Replacing side chains in a minibinder against a Brevibacterium DUF3263 protein

The binder covers a mostly helical surface on a DUF3263 domain-containing protein from an unclassified Brevibacterium. Leucines and isoleucines form a greasy patch in the middle, with histidine, threonine and charged side chains around the rim. The binder, 86 residues long, meets this surface mainly through its second and third helices.

Target sequence: MVPGTVNELSAHDRLILVLEKTALSAAAREELCRRINLPVEKYTVVLEGLVDTDAAYSYAPDVVDRVRR

Starting binder sequence: SRRRLRRRLRRFLIELIRAFLRALRRRSRREYERYKEIVKEVEEIIEELSIESLIFAAAFFLVLLAERVDPRLFRRFRRRFRRIIQ

Modelled complex:
């Protein structure tokens, strides 16, 4: 195993990155978070931490570029 | 059982995604082609998803369905989703 490979991303992490390609509106993101009983602030922290990894950049560079700006 | 619940959620998600794409195709060919690629990526990992991840994905597509397509179809799928995850 080479550090920074796709093997570092869980299936859930990959799911987040794939679904973030839809670029939900802020209102829709709040609705999603409400439905899964997750504060939107907590979701945002998770996403920001995820996009800060080399593995996420390799997997979904467009999502990472969007979220990092 | 958790294995049975996982199987029900996976089946539900597949049905929801198919309904979403069919309805989207009627509204926008460009959006349909874009979302078809996203759905393909979800399908590639669907067998690896935990119960919690399947719930997240289903809720996500329910929100997309309500936002982009059809509130009647959304309400029908929301009702089924609630029965599954009670």
């Amino acid at each position: 195993m080479v550090p920074g490979t796709v093997n570092e991303l869980s299936a859930h992490d990959r799911l987040i990155l794939v679904l973030e390609k839809t670029a939900l509106s802020a209102a829709a993101r709040e609705e999603l978070c409400r439905r899964i009983n997750l504060p939107v602030e907590k979701y945002t922290v998770v996403l920001e931490g995820l996009v800060d990894t080399d593995a996420a950049y390799s997997y979904a560079p467009d999502v990472v570029d969007r979220v990092r700006r | 059982s958790r294995r049975r619940l996982r199987r029900r959620l996976r089946r539900f998600l597949i049905e929801l995604i198919r309904a979403f794409l069919r309805a989207l195709r009627r509204r926008s060919r460009r959006e349909y082609e874009r979302y078809k690629e996203i759905v393909k990526e979800v399908e590639e990992i669907i067998e690896e998803l935990s119960i919690e991840s399947l719930i997240f994905a289903a809720a996500f597509f329910l929100v997309l369905l309500a936002e982009r397509v059809d509130p009647r179809l959304f309400r029908r799928f929301r009702r089924r989703f609630r029965r599954i995850i009670q």

Every structure and outcome here comes from computer prediction, not measurement. Each candidate is made from the best design so far, initially the starting binder, and compared with it.

The first candidate combines Ile38→Phe in the binder's second helix with Ser53→Thr in its third. Ile38 rests against target Lys21 and Thr22, and Ser53 hydrogen-bonds to target His12. The pair scores far below the start and is dropped. Phe38 trades target Lys21 for Val18 and Leu19, while Thr53 keeps the hydrogen bond and presses on His12 and Leu15. Added bulk at either site may disturb the fit.

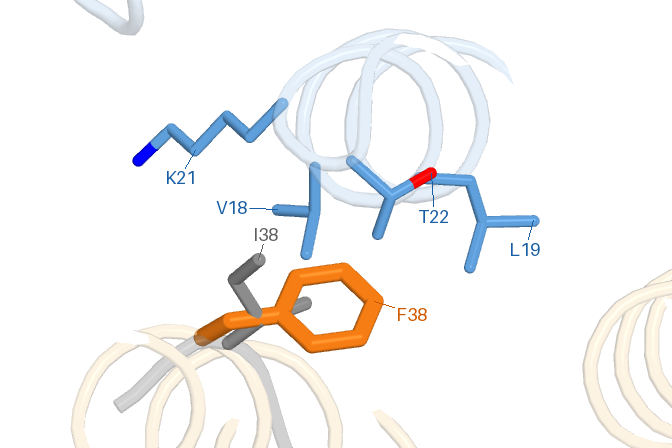
Ile38→Phe beside target Val18, Leu19, Lys21 and Thr22, with the old side chain gray, the new one orange and target residues blue. In every panel, a dashed line is a polar contact in that particular model; some don't hold up in repeat predictions, and the text doesn't count them.

Next come Val63→Trp and Phe74→Asp. Val63, in the third helix, touches target Ala28, Glu31 and Leu32, and Phe74, in the fourth, lies against target Arg35. Predicted binding is about the same, and neither replacement is kept. Trp63 leaves target Leu32 but reaches Leu24 and Arg35, while Asp74 has no lasting contact. Gains and losses may cancel, or both changes may matter little.

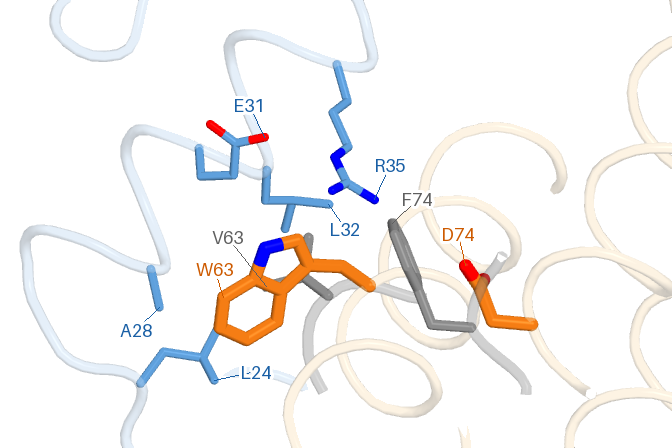
Val63→Trp and Phe74→Asp with target Leu24, Ala28, Glu31, Leu32 and Arg35.

Ile51→Glu changes a third-helix residue that has no steady partner on the target. The candidate scores level with the start and is set aside. Glutamate finds no partner either, which probably explains why the new charge makes so little difference.

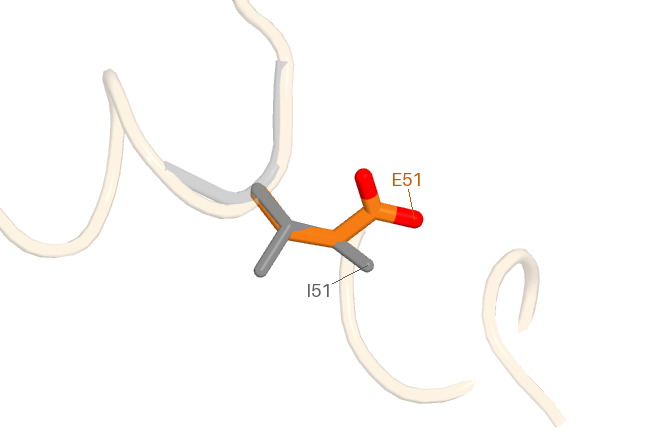
Ile51→Glu, with no target residue near enough to draw.

Glu41→Gln alters a second-helix residue that touches target Val18 and forms a salt bridge with target Lys21. The replacement is predicted to boost binding, giving a new best design so far. Gln41 retains the Val18 contact and hydrogen-bonds to Lys21. A neutral amide costs less to pull out of water than a carboxylate, which may suit a position beside a hydrophobic side chain.

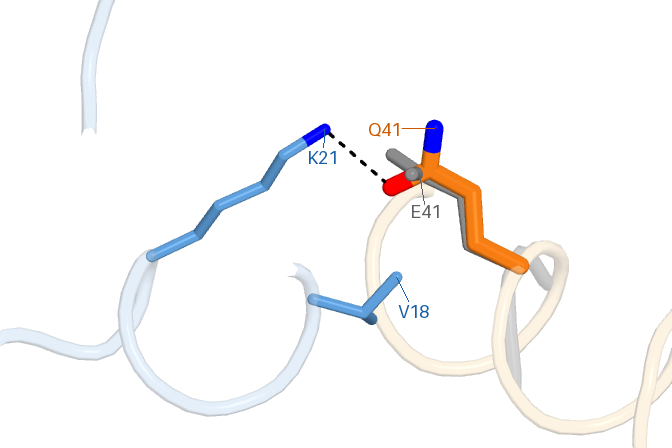
Glu41→Gln beside target Val18 and Lys21.

Phe56→Tyr and Phe60→Val change two central residues of the third helix. Phe56 contacts target His12, Leu15, Ile16, Leu19, Leu32, Ile36 and Tyr43, while Phe60 covers target Leu19, Thr22, Leu24 and Leu32. This candidate is expected to be a much weaker binder and is discarded. Tyr56 sits against target Leu19, Cys33 and Tyr43, and Val60 reaches only Leu19. A new salt bridge from binder Glu52 to target Lys42 suggests that the helix shifts when both rings change.

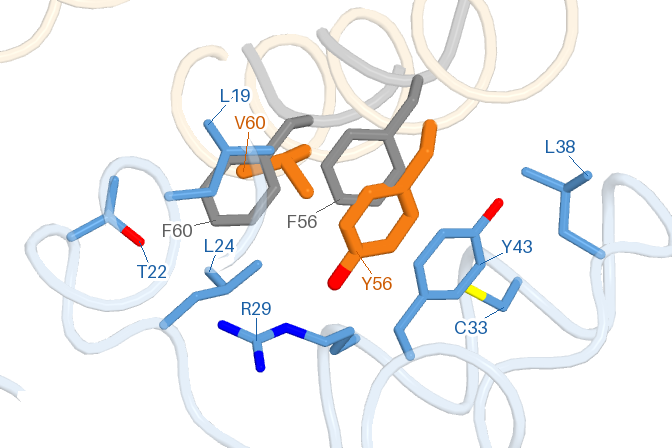
Phe56→Tyr and Phe60→Val among target residues including Leu19, Thr22, Leu24, Cys33 and Tyr43.

Another candidate pairs Arg34→Ser with Arg68→Phe. Binder Arg34, in the second helix, hydrogen-bonds to the backbone of target Lys21, and Arg68, in a loop, grazes target Thr22 and Ala23. It scores below the best design so far, so both arginines stay. Ser34 loses the bond, Phe68 only brushes target Leu24, and binder Leu64 and Glu67 lose their contacts. This edge of the interface seems to loosen, though either replacement could be responsible.

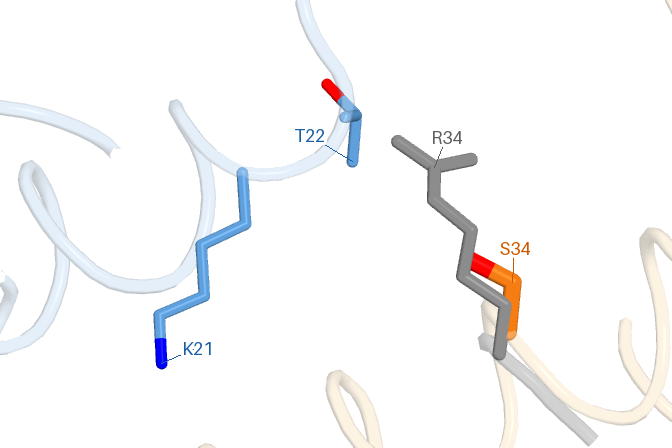
Arg34→Ser near target Lys21 and Thr22.

Phe60→Val now appears alone, removing the ring that covers target Leu19, Thr22, Leu24 and Leu32. It is predicted to diminish binding greatly and is not adopted. Valine reaches only the target's Leu19 and Leu32, and binder Phe56 slips off target His12 and Ile16. In this setting, the smaller side chain probably leaves the center underfilled.

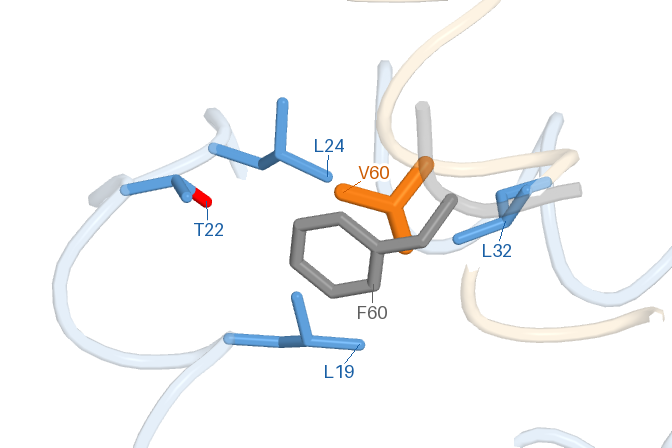
Phe60→Val with target Leu19, Thr22, Leu24 and Leu32.

Ser53→Thr also gets a turn alone, at the serine that touches and hydrogen-bonds to target His12. The result is expected to be a weaker binder, and serine stays. Threonine keeps the bond and adds target Leu15, but binder Phe56 loses His12, so the extra methyl group may crowd this corner. The first candidate's larger drop hints that Phe38 carries a cost too.

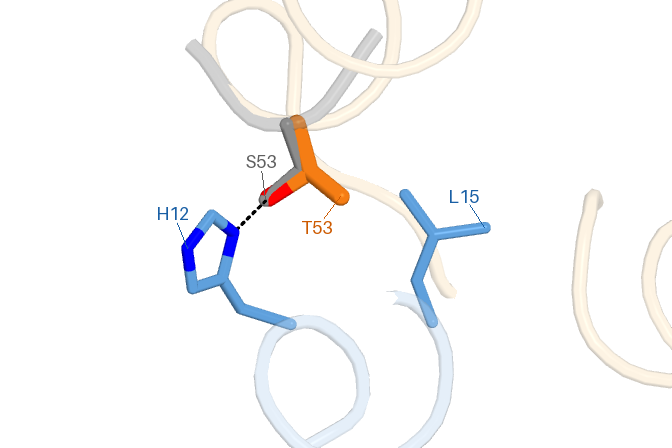
Ser53→Thr beside target His12 and Leu15.

Phe60→Arg puts a long, charged side chain where the ring meets target Leu19, Thr22, Leu24 and Leu32. This scores far below the best design so far and is dropped. Arg60 gains hydrogen bonds to target Leu19 and Thr22 and a salt bridge with Glu20, but lies near target Arg29, while binder Phe56 loses target Ile16 and Leu32. The new bonds probably cannot repay placing a charge among leucines and beside a like charge.

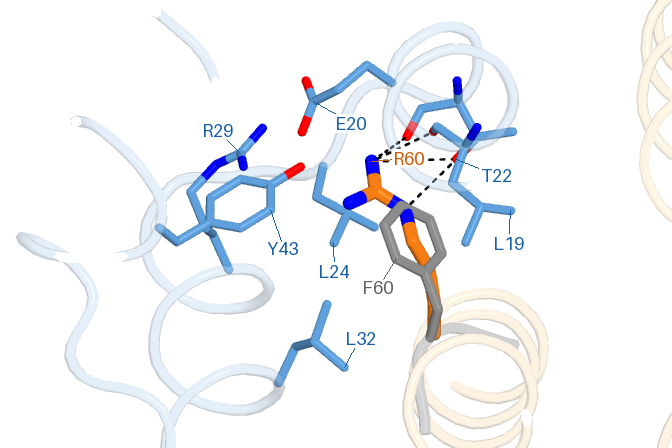
Phe60→Arg among target residues including Leu19, Glu20, Thr22, Arg29 and Leu32.

Ala59→Glu is then combined with Phe60→Val. Ala59 only skims target Leu32 and Ile36, next to Phe60 on the target's leucine patch. Together they are predicted to boost binding, and both are carried forward. Glu59 lies along target Arg35 and Ile36, while Val60 touches Leu19 and Leu32. Since Val60 alone scores far lower, Glu59 makes the difference here. Its longer side chain may supply contact that offsets the lost ring, with its charge suiting Arg35, although no salt bridge is modelled.

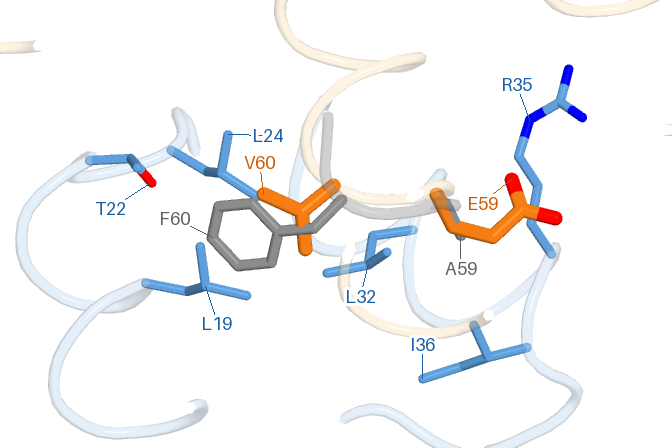
Ala59→Glu and Phe60→Val with target Leu19, Thr22, Leu24, Leu32, Arg35 and Ile36.

Arg34→Trp, Ile45→Met, Phe56→Gly and Phe61→Trp arrive together. On the target, the old residues respectively meet the Lys21 backbone, Arg14 and Leu15, the central patch, and Leu19. The candidate scores far below the best design so far and is discarded. Trp34, Met45 and Trp61 preserve their positions' contacts, but Gly56 scarcely reaches the target, and binder Ser53 loses its bond to target His12. Removing the central ring is the likeliest cause, though it is not isolated.

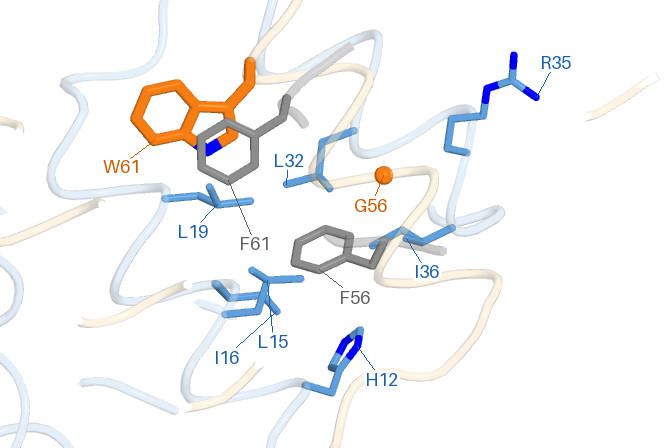
Phe56→Gly and Phe61→Trp with target His12, Leu15, Ile16, Leu19, Leu32, Arg35 and Ile36.

The next set is Gln41→Tyr, Ser53→Glu, Phe56→Leu and Val63→Met. Gln41 and Ser53 hydrogen-bond to target Lys21 and His12, Phe56 fills the center, and Val63 touches target Ala28 and Leu32. A much weaker binder is expected, and none is retained. Both hydrogen bonds vanish, and Leu56 misses target His12, Leu15, Ile16 and Tyr43, although Met63 adds target Glu31. Lost polar pairing and a smaller central residue may both contribute.

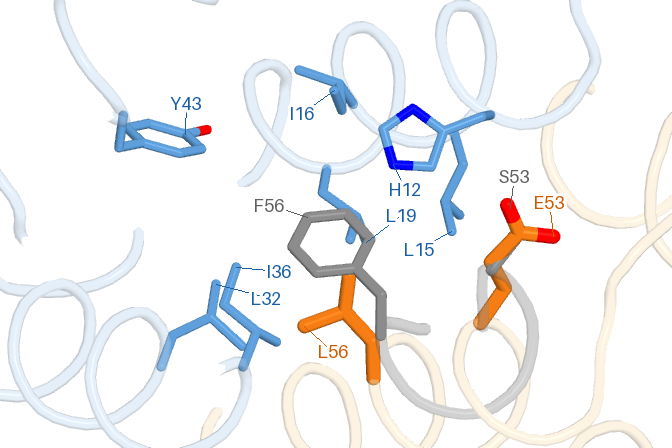
Phe56→Leu and Ser53→Glu among target residues including His12, Leu15, Ile16 and Leu19.

Another set comprises Phe56→Tyr, Val63→Leu, Ala66→Arg and Arg82→Glu. Phe56 occupies the central patch, Val63 meets target Ala28 and Leu32, Ala66 has no steady contact, and fourth-helix Arg82 sits near the like charge of target Arg35. This candidate scores above the best design so far and takes its place. Tyr56 contacts target His12, Leu15, Ile16, Leu19 and Leu32, and Leu63 touches target Glu31 and Leu32. Arg66 forms a salt bridge with Glu31, despite lying near Arg35, which Glu82 just brushes. Better charge matching is a plausible reason, but no single replacement can take the credit.

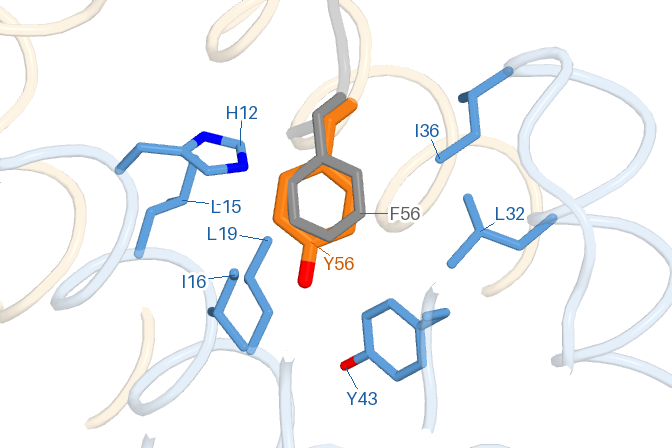
Phe56→Tyr with target His12, Leu15, Ile16, Leu19, Leu32, Ile36 and Tyr43.

Ile45→Phe and Val60→Ile enlarge two hydrophobic residues, the first resting on target Arg14 and Leu15, the second on target Leu19 and Leu32. Predicted binding hardly moves, and neither is kept. Phe45 adds target Val18, Ile60 keeps valine's partners, and binder Tyr56 exchanges target Leu32 for Tyr43. The extra bulk seems to rearrange contacts without improving the fit.

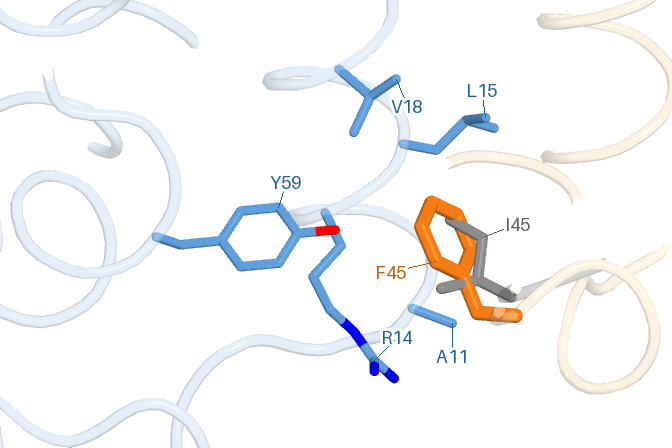
Ile45→Phe near target Ala11, Arg14, Leu15, Val18 and Tyr59.

Ser53→Asp and Leu64→Phe replace the hydrogen-bond partner of target His12 and a third-helix leucine lying on target Thr22 and Leu24. The pair is predicted to diminish binding and is dropped. Asp53 keeps the bond, but binder Tyr56 loses His12, and Phe64 makes only glancing contact. The His12 loss echoes Thr53 and suggests crowding, though poorer packing at position 64 could matter as much.

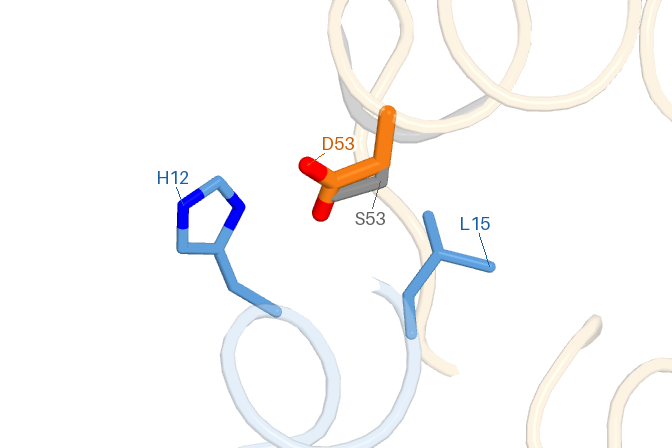
Ser53→Asp beside target His12 and Leu15.

In the second helix, Ile38→Val accompanies Ile45→Trp. Ile38 touches target Lys21 and Thr22, and Ile45 touches target Arg14 and Leu15. The candidate scores far below the best design so far, so both isoleucines remain. Val38 touches only target Val18, Trp45 extends to target Val18 and Tyr59, and binder Gln41 switches its hydrogen bond from Lys21 to that tyrosine. Losing hold of Lys21 and Thr22 may outweigh the added contacts.

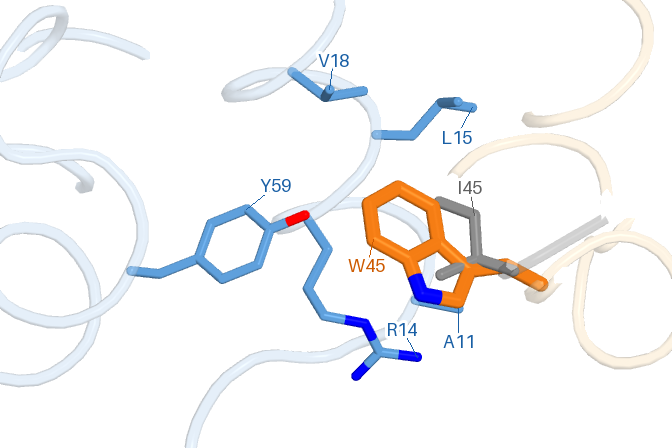
Ile45→Trp near target Ala11, Arg14, Leu15, Val18 and Tyr59.

Tyr35→Pro is paired with Leu63→Asn. Tyr35 leans on target Thr22 and hydrogen-bonds to its backbone, while Leu63 touches target Glu31 and Leu32. These replacements are predicted to diminish binding sharply and are discarded. Pro35 has no lasting contact, Asn63 only skims the surface, and binder Arg34 loses its bond to target Lys21. Proline may distort the second helix, and polar asparagine probably suits Leu32 poorly.

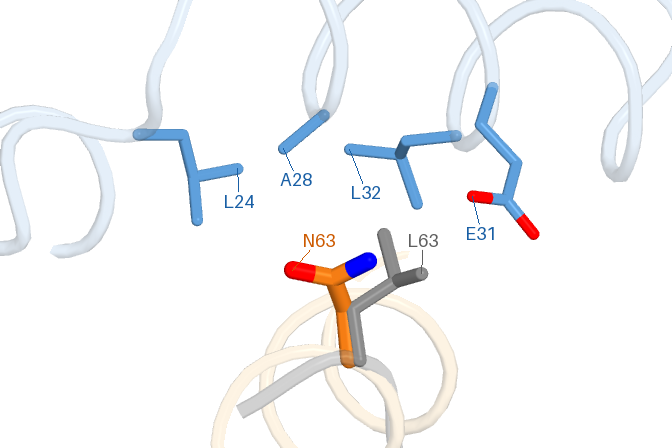
Leu63→Asn with target Leu24, Ala28, Glu31 and Leu32.

The best design overall carries Glu41→Gln, Phe56→Tyr, Ala59→Glu, Phe60→Val, Val63→Leu, Ala66→Arg and Arg82→Glu. It scores far above the start, and its interface is predicted with confidence.

Final binder sequence: SRRRLRRRLRRFLIELIRAFLRALRRRSRREYERYKEIVKQVEEIIEELSIESLIYAAEVFLLLLRERVDPRLFRRFRRRFERIIQ

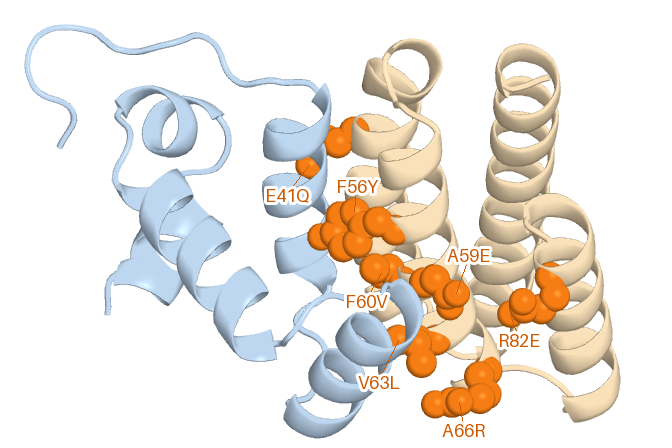
The whole final complex, with the target pale blue, the binder pale orange and side chains that differ from the start as orange spheres.

Against this target, the predictions favor a hydrophobic third-helix face with an aromatic residue at binder position 56, over target His12, Leu15, Ile16 and Leu19. Phenylalanine serves, as does tyrosine in suitable company, while the candidates containing glycine or leucine there score far lower. Binder position 60 favors a nonpolar side chain over target Leu19 and Leu32: phenylalanine, or valine or isoleucine when Glu59 lies against target Arg35 and Ile36. Leucines at binder positions 63 and 64 complete that face.

At the rim, the predictions favor a small serine at 53 for target His12, glutamine at 41 for target Lys21, and keeping binder Arg34, Tyr35 and Ile38 around target Lys21 and Thr22. Binder Arg66 and Glu82, facing target Glu31 and Arg35, belong to a favored combination. The choices to avoid are arginine at 60, valine there without Glu59, and larger residues at 53. On the less certain evidence of combined replacements, so are proline at 35, resizing Ile38, tryptophan at 45 and asparagine at 63.